Scientist: The target is an MmcQ/YjbR family DNA-binding protein from Amycolatopsis: MAVLDDVRALGTELERSYPVYVRGRLKFRVGQIVYVAFSADETVMEFAFPKEERAALVAGEPEKFRLPAQSDMRFNWVRAVLAALEPAEAREFVVDAWRMVVPQKVSRAYDLAHPGGPG

The starting minibinder is: SIYEYYEEYGFKSPDNALHFFAMFLQELIDDYKENGGKFDFEDYPDDPFDEEELKEFIKQLKDDIEYGDISEDDKDEYIDIIEELESLLQ

The two are predicted to dock like this:
């Protein structure tokens, strides 16, 4: 089962990514854009995810995924219960969220260097 | 700076850039409300900016939204976010 420490290193290691705490919540950003955020109790991971695919994700695995708050429904954003994910699964979602917020040349360089995915 | 990232990322895919920068603006509004009615630009240590840079960026983003090839629903949504942020900056 995943915990924050299973994904924490990616917030630093992914190119252009940096972690920051904002009022007790850890966030991963590229520039000004948050692509991953954690609840203050570290049990929920929020992350960038296509809003057009979100309903199917939640409906398919409702024990893992939740809709975001109503005010965030307009954005490419979704929630996961970390304990319901496998660590490798959680890392893949973090990398996919990061891919959405970096230029393709940056994400492709990562893919070439990591053909098996996040380690 | 927000301009460097926007230029590198946004102008090849304006719809995607507009979406994520609208999300950034909404986060600023949310932070303002949660921070006792104050902006804290030091929350962006890697790409710091000030209020004047933000105002200039919003002006450019508004032009890109009006010029951009995006849906009318998205345009309305992003303009609403911008107008709320503008009211808080005044």
């Amino acid at each position: 089962m995943a915990v924050l420490d299973d994904v924490r290193a990616l917030g630093t290691e992914l190119e252009r990514s940096y972690p920051v705490y904002v009022r007790g919540r850890l966030k991963f950003r590229v520039g000004q854009i948050v692509y991953v955020a954690f609840s203050a109790d570290e049990t929920v991971m929020e992350f960038a995810f296509p809003k057009e695919e979100r309903a199917a994700l939640v409906a398919g695995e409702p024990e893992k995924f939740r809709l975001p708050a109503q005010s965030d429904m307009r954005f490419n954003w979704v929630r996961a219960v970390l304990a319901a994910l496998e660590p490798a699964e959680a890392r893949e979602f973090v990398v996919d969220a990061w891919r959405m917020v970096v230029p393709q040349k940056v994400s492709r360089a990562y893919d070439l260097a990591h053909p098996g995915g996040p380690g | 700076s927000i301009y460097e990232y926007y230029e590198e990322y946004g102008f090849k895919s304006p719809d995607n850039a507009l979406h994520f920068f609208a999300m950034f603006l909404q986060e600023l509004i949310d932070d303002y409300k949660e921070n006792g009615g104050k902006f804290d630009f030091e929350d962006y240590p890697d790409d710091p900016f000030d209020e004047e840079e933000l105002k200039e960026f919003i002006k450019q983003l508004k032009d890109d939204i009006e010029y951009g090839d995006i849906s009318e629903d998205d345009k309305d949504e992003y303009i609403d976010i911008i107008e709320e942020l503008e009211s808080l900056l005044q």

Every structure and binding outcome here comes from prediction, with nothing measured.

For the first step, does F20K, in the binder's second helix, make it less sticky toward the target?

Colleague: Yes, it is predicted to be far less sticky. Binder F20 sits against a hydrophobic patch formed by the target's I33, A48, M100 and V101, and with lysine there, no reliable bound arrangement emerges. Burying a charge among those side chains is probably too costly. The starting design remains our reference, the best design so far.

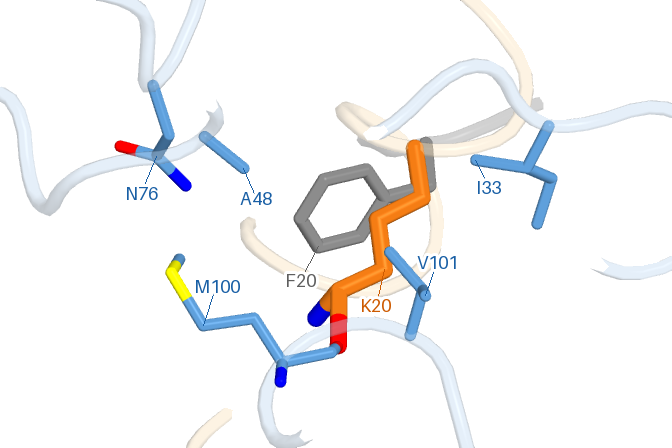
F20K with target I33, A48, N76, M100 and V101, showing the old side chain in gray, the new one in orange and target residues in blue. Dashes in these pictures mark polar contacts in a single prediction; the text counts only contacts that most of the models share.

Scientist: Evaluate how E27T, also in the second helix, affects the binder compared with the reference.

Colleague: It probably underperforms the reference by a wide margin, so we drop it. Binder E27 forms a salt bridge with target K27. Threonine is shorter and uncharged, so it presumably cannot replace that pairing, and the variant's placement on the target is uncertain.

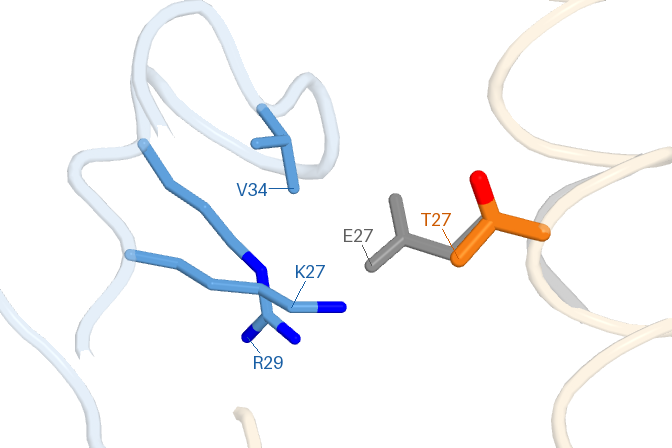
E27T overlaid on the earlier design's pose, with target K27, R29 and V34.

Scientist: True or false: the loop mutation Y44L would cost the binder some of its binding.

Colleague: True, much of the predicted binding is lost, and Y44 stays. The tyrosine lies against target R29 and Q32, while the leucine variant finds no convincing fit. A flat aromatic ring may suit those long polar side chains better than a branched aliphatic group does.

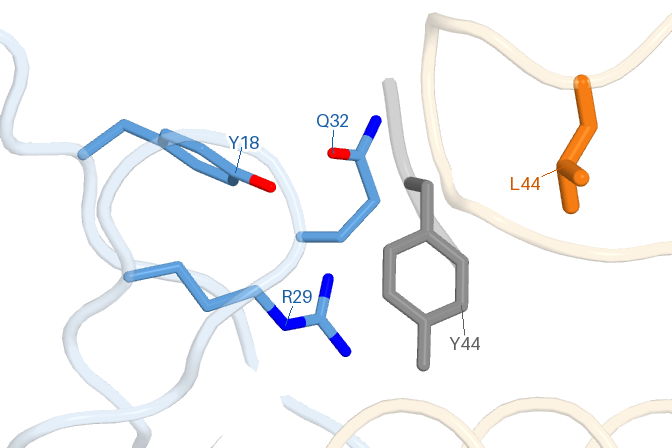
Y44L overlaid on the earlier design's pose, with target Y18, R29 and Q32.

Scientist: Could E27K weaken the interaction with the target?

Colleague: Yes, it is predicted to weaken it severely, so the reference is unchanged. The model cannot place this variant with confidence. The mutation reverses the charge that pairs with target K27, and target R29 is also close, making repulsion a plausible addition to the lost salt bridge.

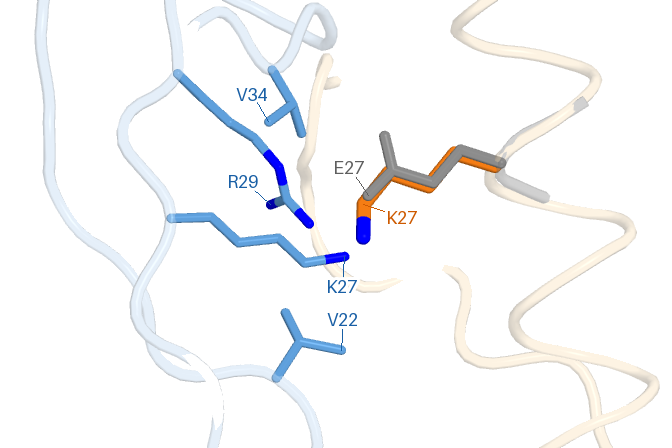
E27K superimposed on the earlier design's pose, with target V22, K27, R29 and V34.

Scientist: Rate F49H, in the binder's loop, as positive, negative or null for affinity.

Colleague: Negative, most likely, going by the prediction, so we keep F49. It rests against target Q32, whereas histidine makes no lasting contact, perhaps because its ring is smaller and more polar. Elsewhere, binder F11 picks up target I33 and binder I81 picks up target R74, but the first helix gives up packing against target V30, V101 and V102.

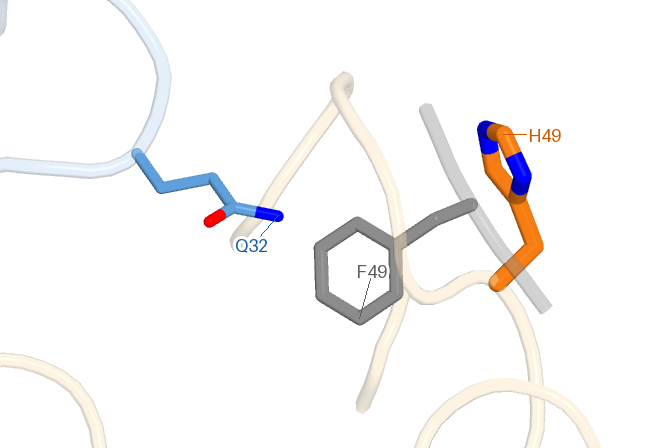
F49H with target Q32.

Scientist: Can I order F24W, in the second helix, without worrying about losing binding?

Colleague: No, binding is expected to drop sharply, so leave it out. Binder F24 also leans on target Q32, and the tryptophan variant has no dependable docked position. Its larger ring system may not fit the space that phenylalanine occupies.

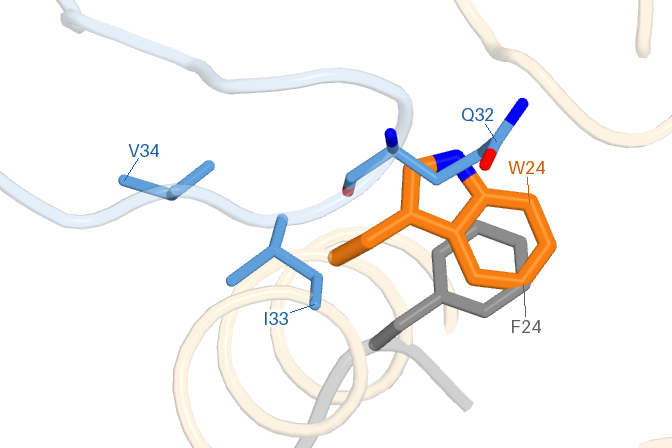
F24W overlaid on the earlier design's pose, with target Q32, I33 and V34.

Scientist: With F24N, does the binder become less sticky toward the target?

Colleague: Yes, far less sticky in the prediction, and F24 stays. Asparagine removes the ring that meets target Q32, and again the complex is too uncertain to read contacts from. Since a larger aromatic and a small polar residue both fare badly, I infer that phenylalanine's size and nonpolar shape matter here.

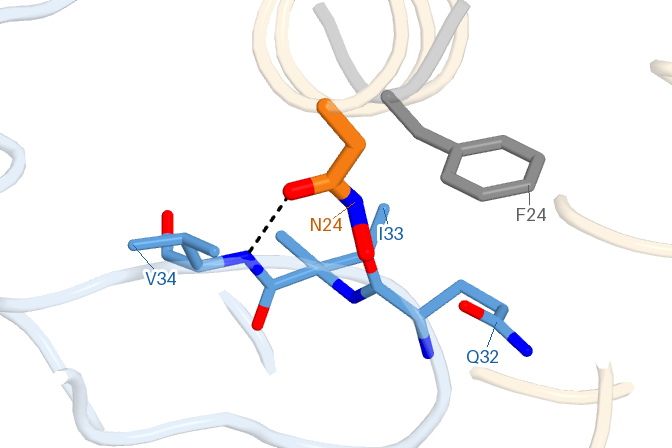
F24N with target Q32, I33 and V34.

Scientist: Evaluate the loop mutation D43N against the reference.

Colleague: It is predicted to outperform the reference by a wide margin, and it becomes the new reference. Binder residue 43 keeps its backbone hydrogen bond to target R29, and asparagine adds one to the backbone of target Y21. An amide can donate a hydrogen bond where a charged aspartate cannot, which may explain the gain.

The changes spread further. Binder M23 reaches target V34, and binder Q26 and I81 engage target R74. Meanwhile binder H19 loses its packing against target F75 and its bond to the backbone of target N76.

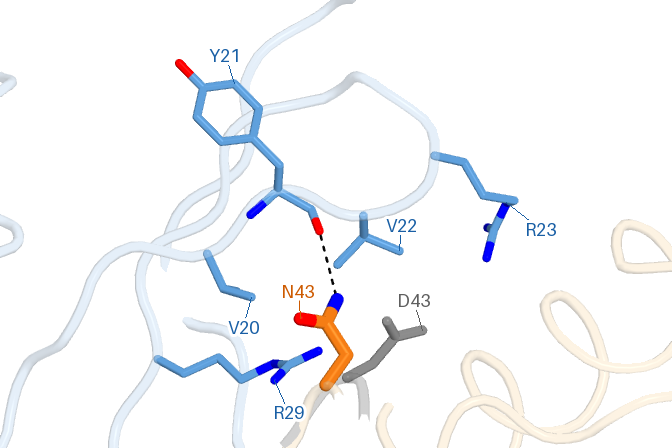
D43N with target V20, Y21, V22, R23 and R29.

Scientist: True or false: adding E27Y to this reference would cost some binding.

Colleague: True, the computed loss is large, so E27 stays. In this reference the glutamate bridges to both K27 and R29 of the target. Tyrosine brings bulk without negative charge, a likely mismatch for that basic pair, and the variant settles into no trustworthy arrangement.

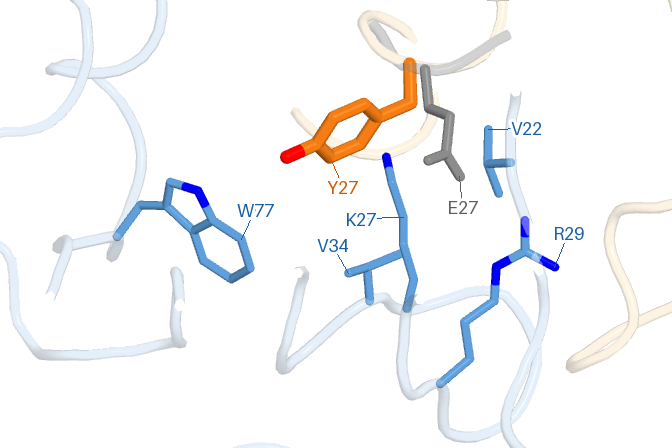
E27Y superimposed on the earlier design's pose, with target V22, K27, R29, V34 and W77.

Scientist: Could M23I, in the second helix, weaken the interaction?

Colleague: Yes, it is expected to weaken it, so we retain methionine. Binder M23 touches target V34, F75 and W77, while isoleucine keeps only F75. Both residues are hydrophobic, so the difference is probably reach: methionine's long, flexible chain can extend where a shorter, branched one cannot.

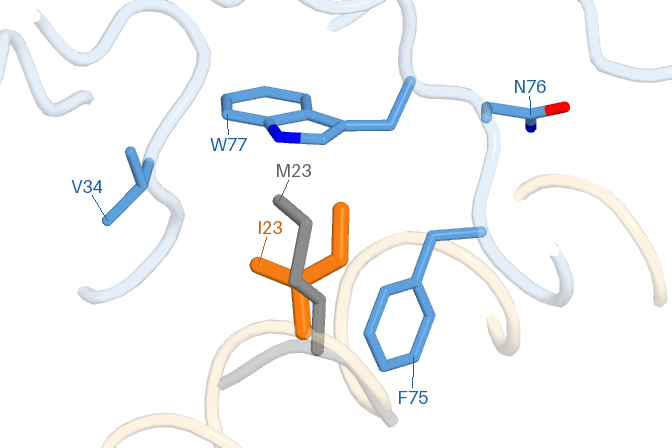
M23I with target V34, F75, N76 and W77.

Scientist: Rate H19N, a turn earlier in that helix, as positive, negative or null for affinity.

Colleague: Positive, the prediction suggests, and it joins D43N in the reference. Binder H19 lies against target K51 and N76 and hydrogen bonds to N76. Asparagine gives up K51 but keeps the N76 contacts, touches target F75, and bonds to the backbone of target R74 and N76. Its compact amide seems better matched to this target loop. The improvement comes even though binder D15 now sits near the like-charged target E52.

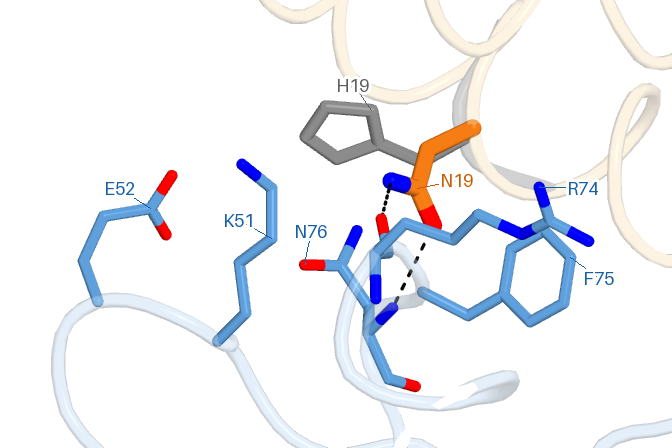
H19N with target K51, E52, R74, F75 and N76.

Scientist: Can I order Y44L on this updated reference without worrying about losing binding?

Colleague: No, predicted binding drops, so tyrosine stays. Where binder Y44 rests on target R29 and Q32, leucine only grazes R29. Its loop neighbours loosen too: binder N43 loses its bond to target Y21, and binder D46 comes off target Y18. That suggests the ring helps seat the whole loop. A new contact between binder D31 and target R23 apparently does not compensate.

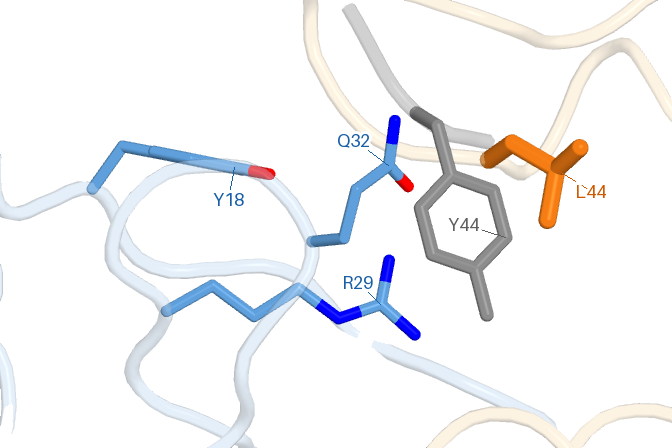
Y44L with target Y18, R29 and Q32.

Scientist: If this step restores the original aspartate, with N43D, does the binder become less sticky?

Colleague: Yes, less sticky as modelled, so N43 is kept. Aspartate gains a salt bridge to target R29 but loses the bond to the backbone of target Y21. Binder E27 also loses its own bridge to R29, so the two acids may be competing for one arginine. Elsewhere, binder E8 pairs with target R16, while binder D46 lets go of target G31. A new salt bridge has to be weighed against what it displaces.

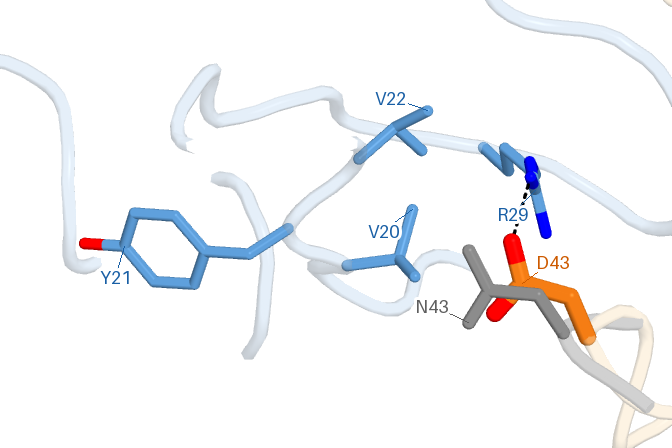
N43D with target V20, Y21, V22 and R29.

Scientist: Evaluate how Y9R, in the first helix, compares with the reference.

Colleague: It probably matches the reference in predicted binding, and is not carried forward. Here binder Y9 contacts target V30 and I33 and shares a backbone-to-backbone hydrogen bond with target V102. Arginine lies against target P103 instead. Binder D46 loses target G31, while binder D15 moves clear of target E52. These changes may offset one another, but the contacts do not clearly explain the tie.

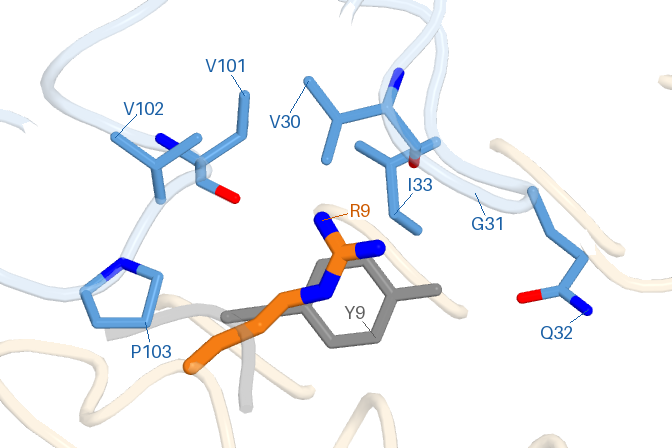
Y9R with target V30, G31, Q32, I33, V101, V102 and P103.

Scientist: True or false: Y9L would cost the binder some of its binding.

Colleague: False; it is predicted to gain binding, and Y9L enters the reference. Leucine trades the tyrosine's contacts for packing against target V101 and V102, a natural match between aliphatic side chains. Binder Y5 now touches target V30 and bonds to its backbone, and binder I2 meets target Q32, so the smaller residue may let the first helix settle better.

As with arginine, binder D46 loses target G31 and binder D15 moves away from target E52, so those shifts alone are unlikely to explain the gain.

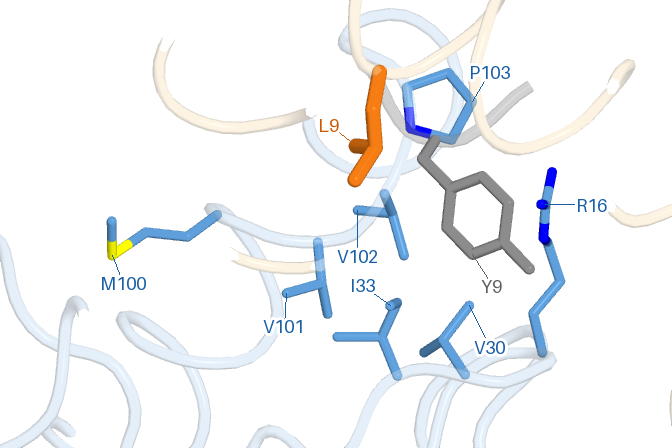
Y9L with target R16, V30, I33, M100, V101, V102 and P103.

Scientist: Could E27T weaken the interaction when made on this reference?

Colleague: Yes, the prediction is weaker binding, and E27 stays. Threonine has no stable contact to replace the salt bridges to target K27 and R29, and binder N43 loses its bond to target Y21. Binder E34 gains a bridge to target R23, apparently too little to make up for it. Every replacement tried at position 27 removes the negative charge, which is the likeliest common cause.

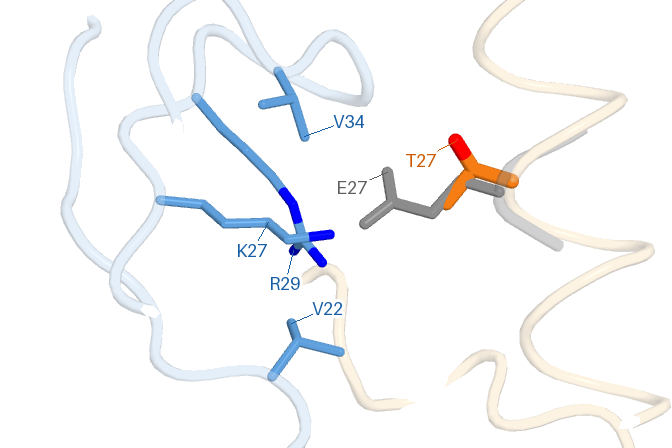
E27T with target V22, K27, R29 and V34.

Scientist: Which design comes out best overall?

Colleague: The one carrying Y9L, H19N and D43N. It is predicted to bind far better than the start, with a confidently modelled interface. Its sequence is: SIYEYYEELGFKSPDNALNFFAMFLQELIDDYKENGGKFDFENYPDDPFDEEELKEFIKQLKDDIEYGDISEDDKDEYIDIIEELESLLQ

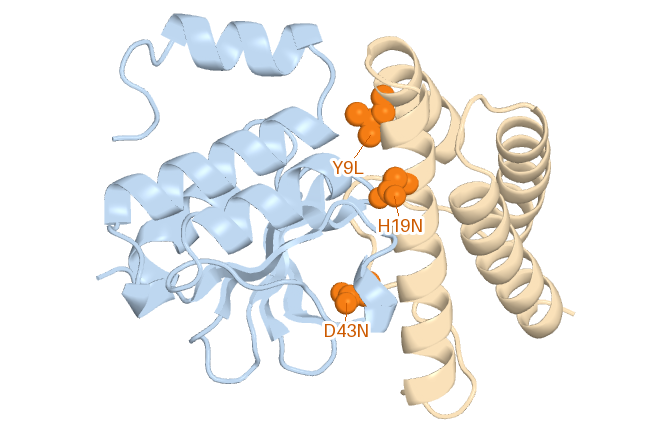
The whole final complex, with the target in pale blue, the binder in pale orange, and the side chains changed by Y9L, H19N and D43N as orange spheres.

Scientist: What does this target want from a binder?

Colleague: The predictions favor well-fitted nonpolar side chains along the binder's second helix: F20 on the target's I33, A48, M100 and V101 patch, flexible M23 against target F75 and W77, and F24 beside target Q32. In the first helix they favor leucine at position 9, against target V101 and V102. In the loop they favor the rings of Y44, on target R29 and Q32, and F49, also on Q32.

Among polar contacts, they favor glutamate at binder position 27, facing target K27 and R29. They also favor small neutral amides that can bond to the target's backbone, with binder N19 reaching target R74 and N76, and binder N43 reaching target Y21.

They argue against lysine at binder position 20, losing the acid at 27, isoleucine at 23, tryptophan or asparagine at 24, leucine at 44 and histidine at 49. They also disfavor aspartate at 43, even with a target arginine within reach.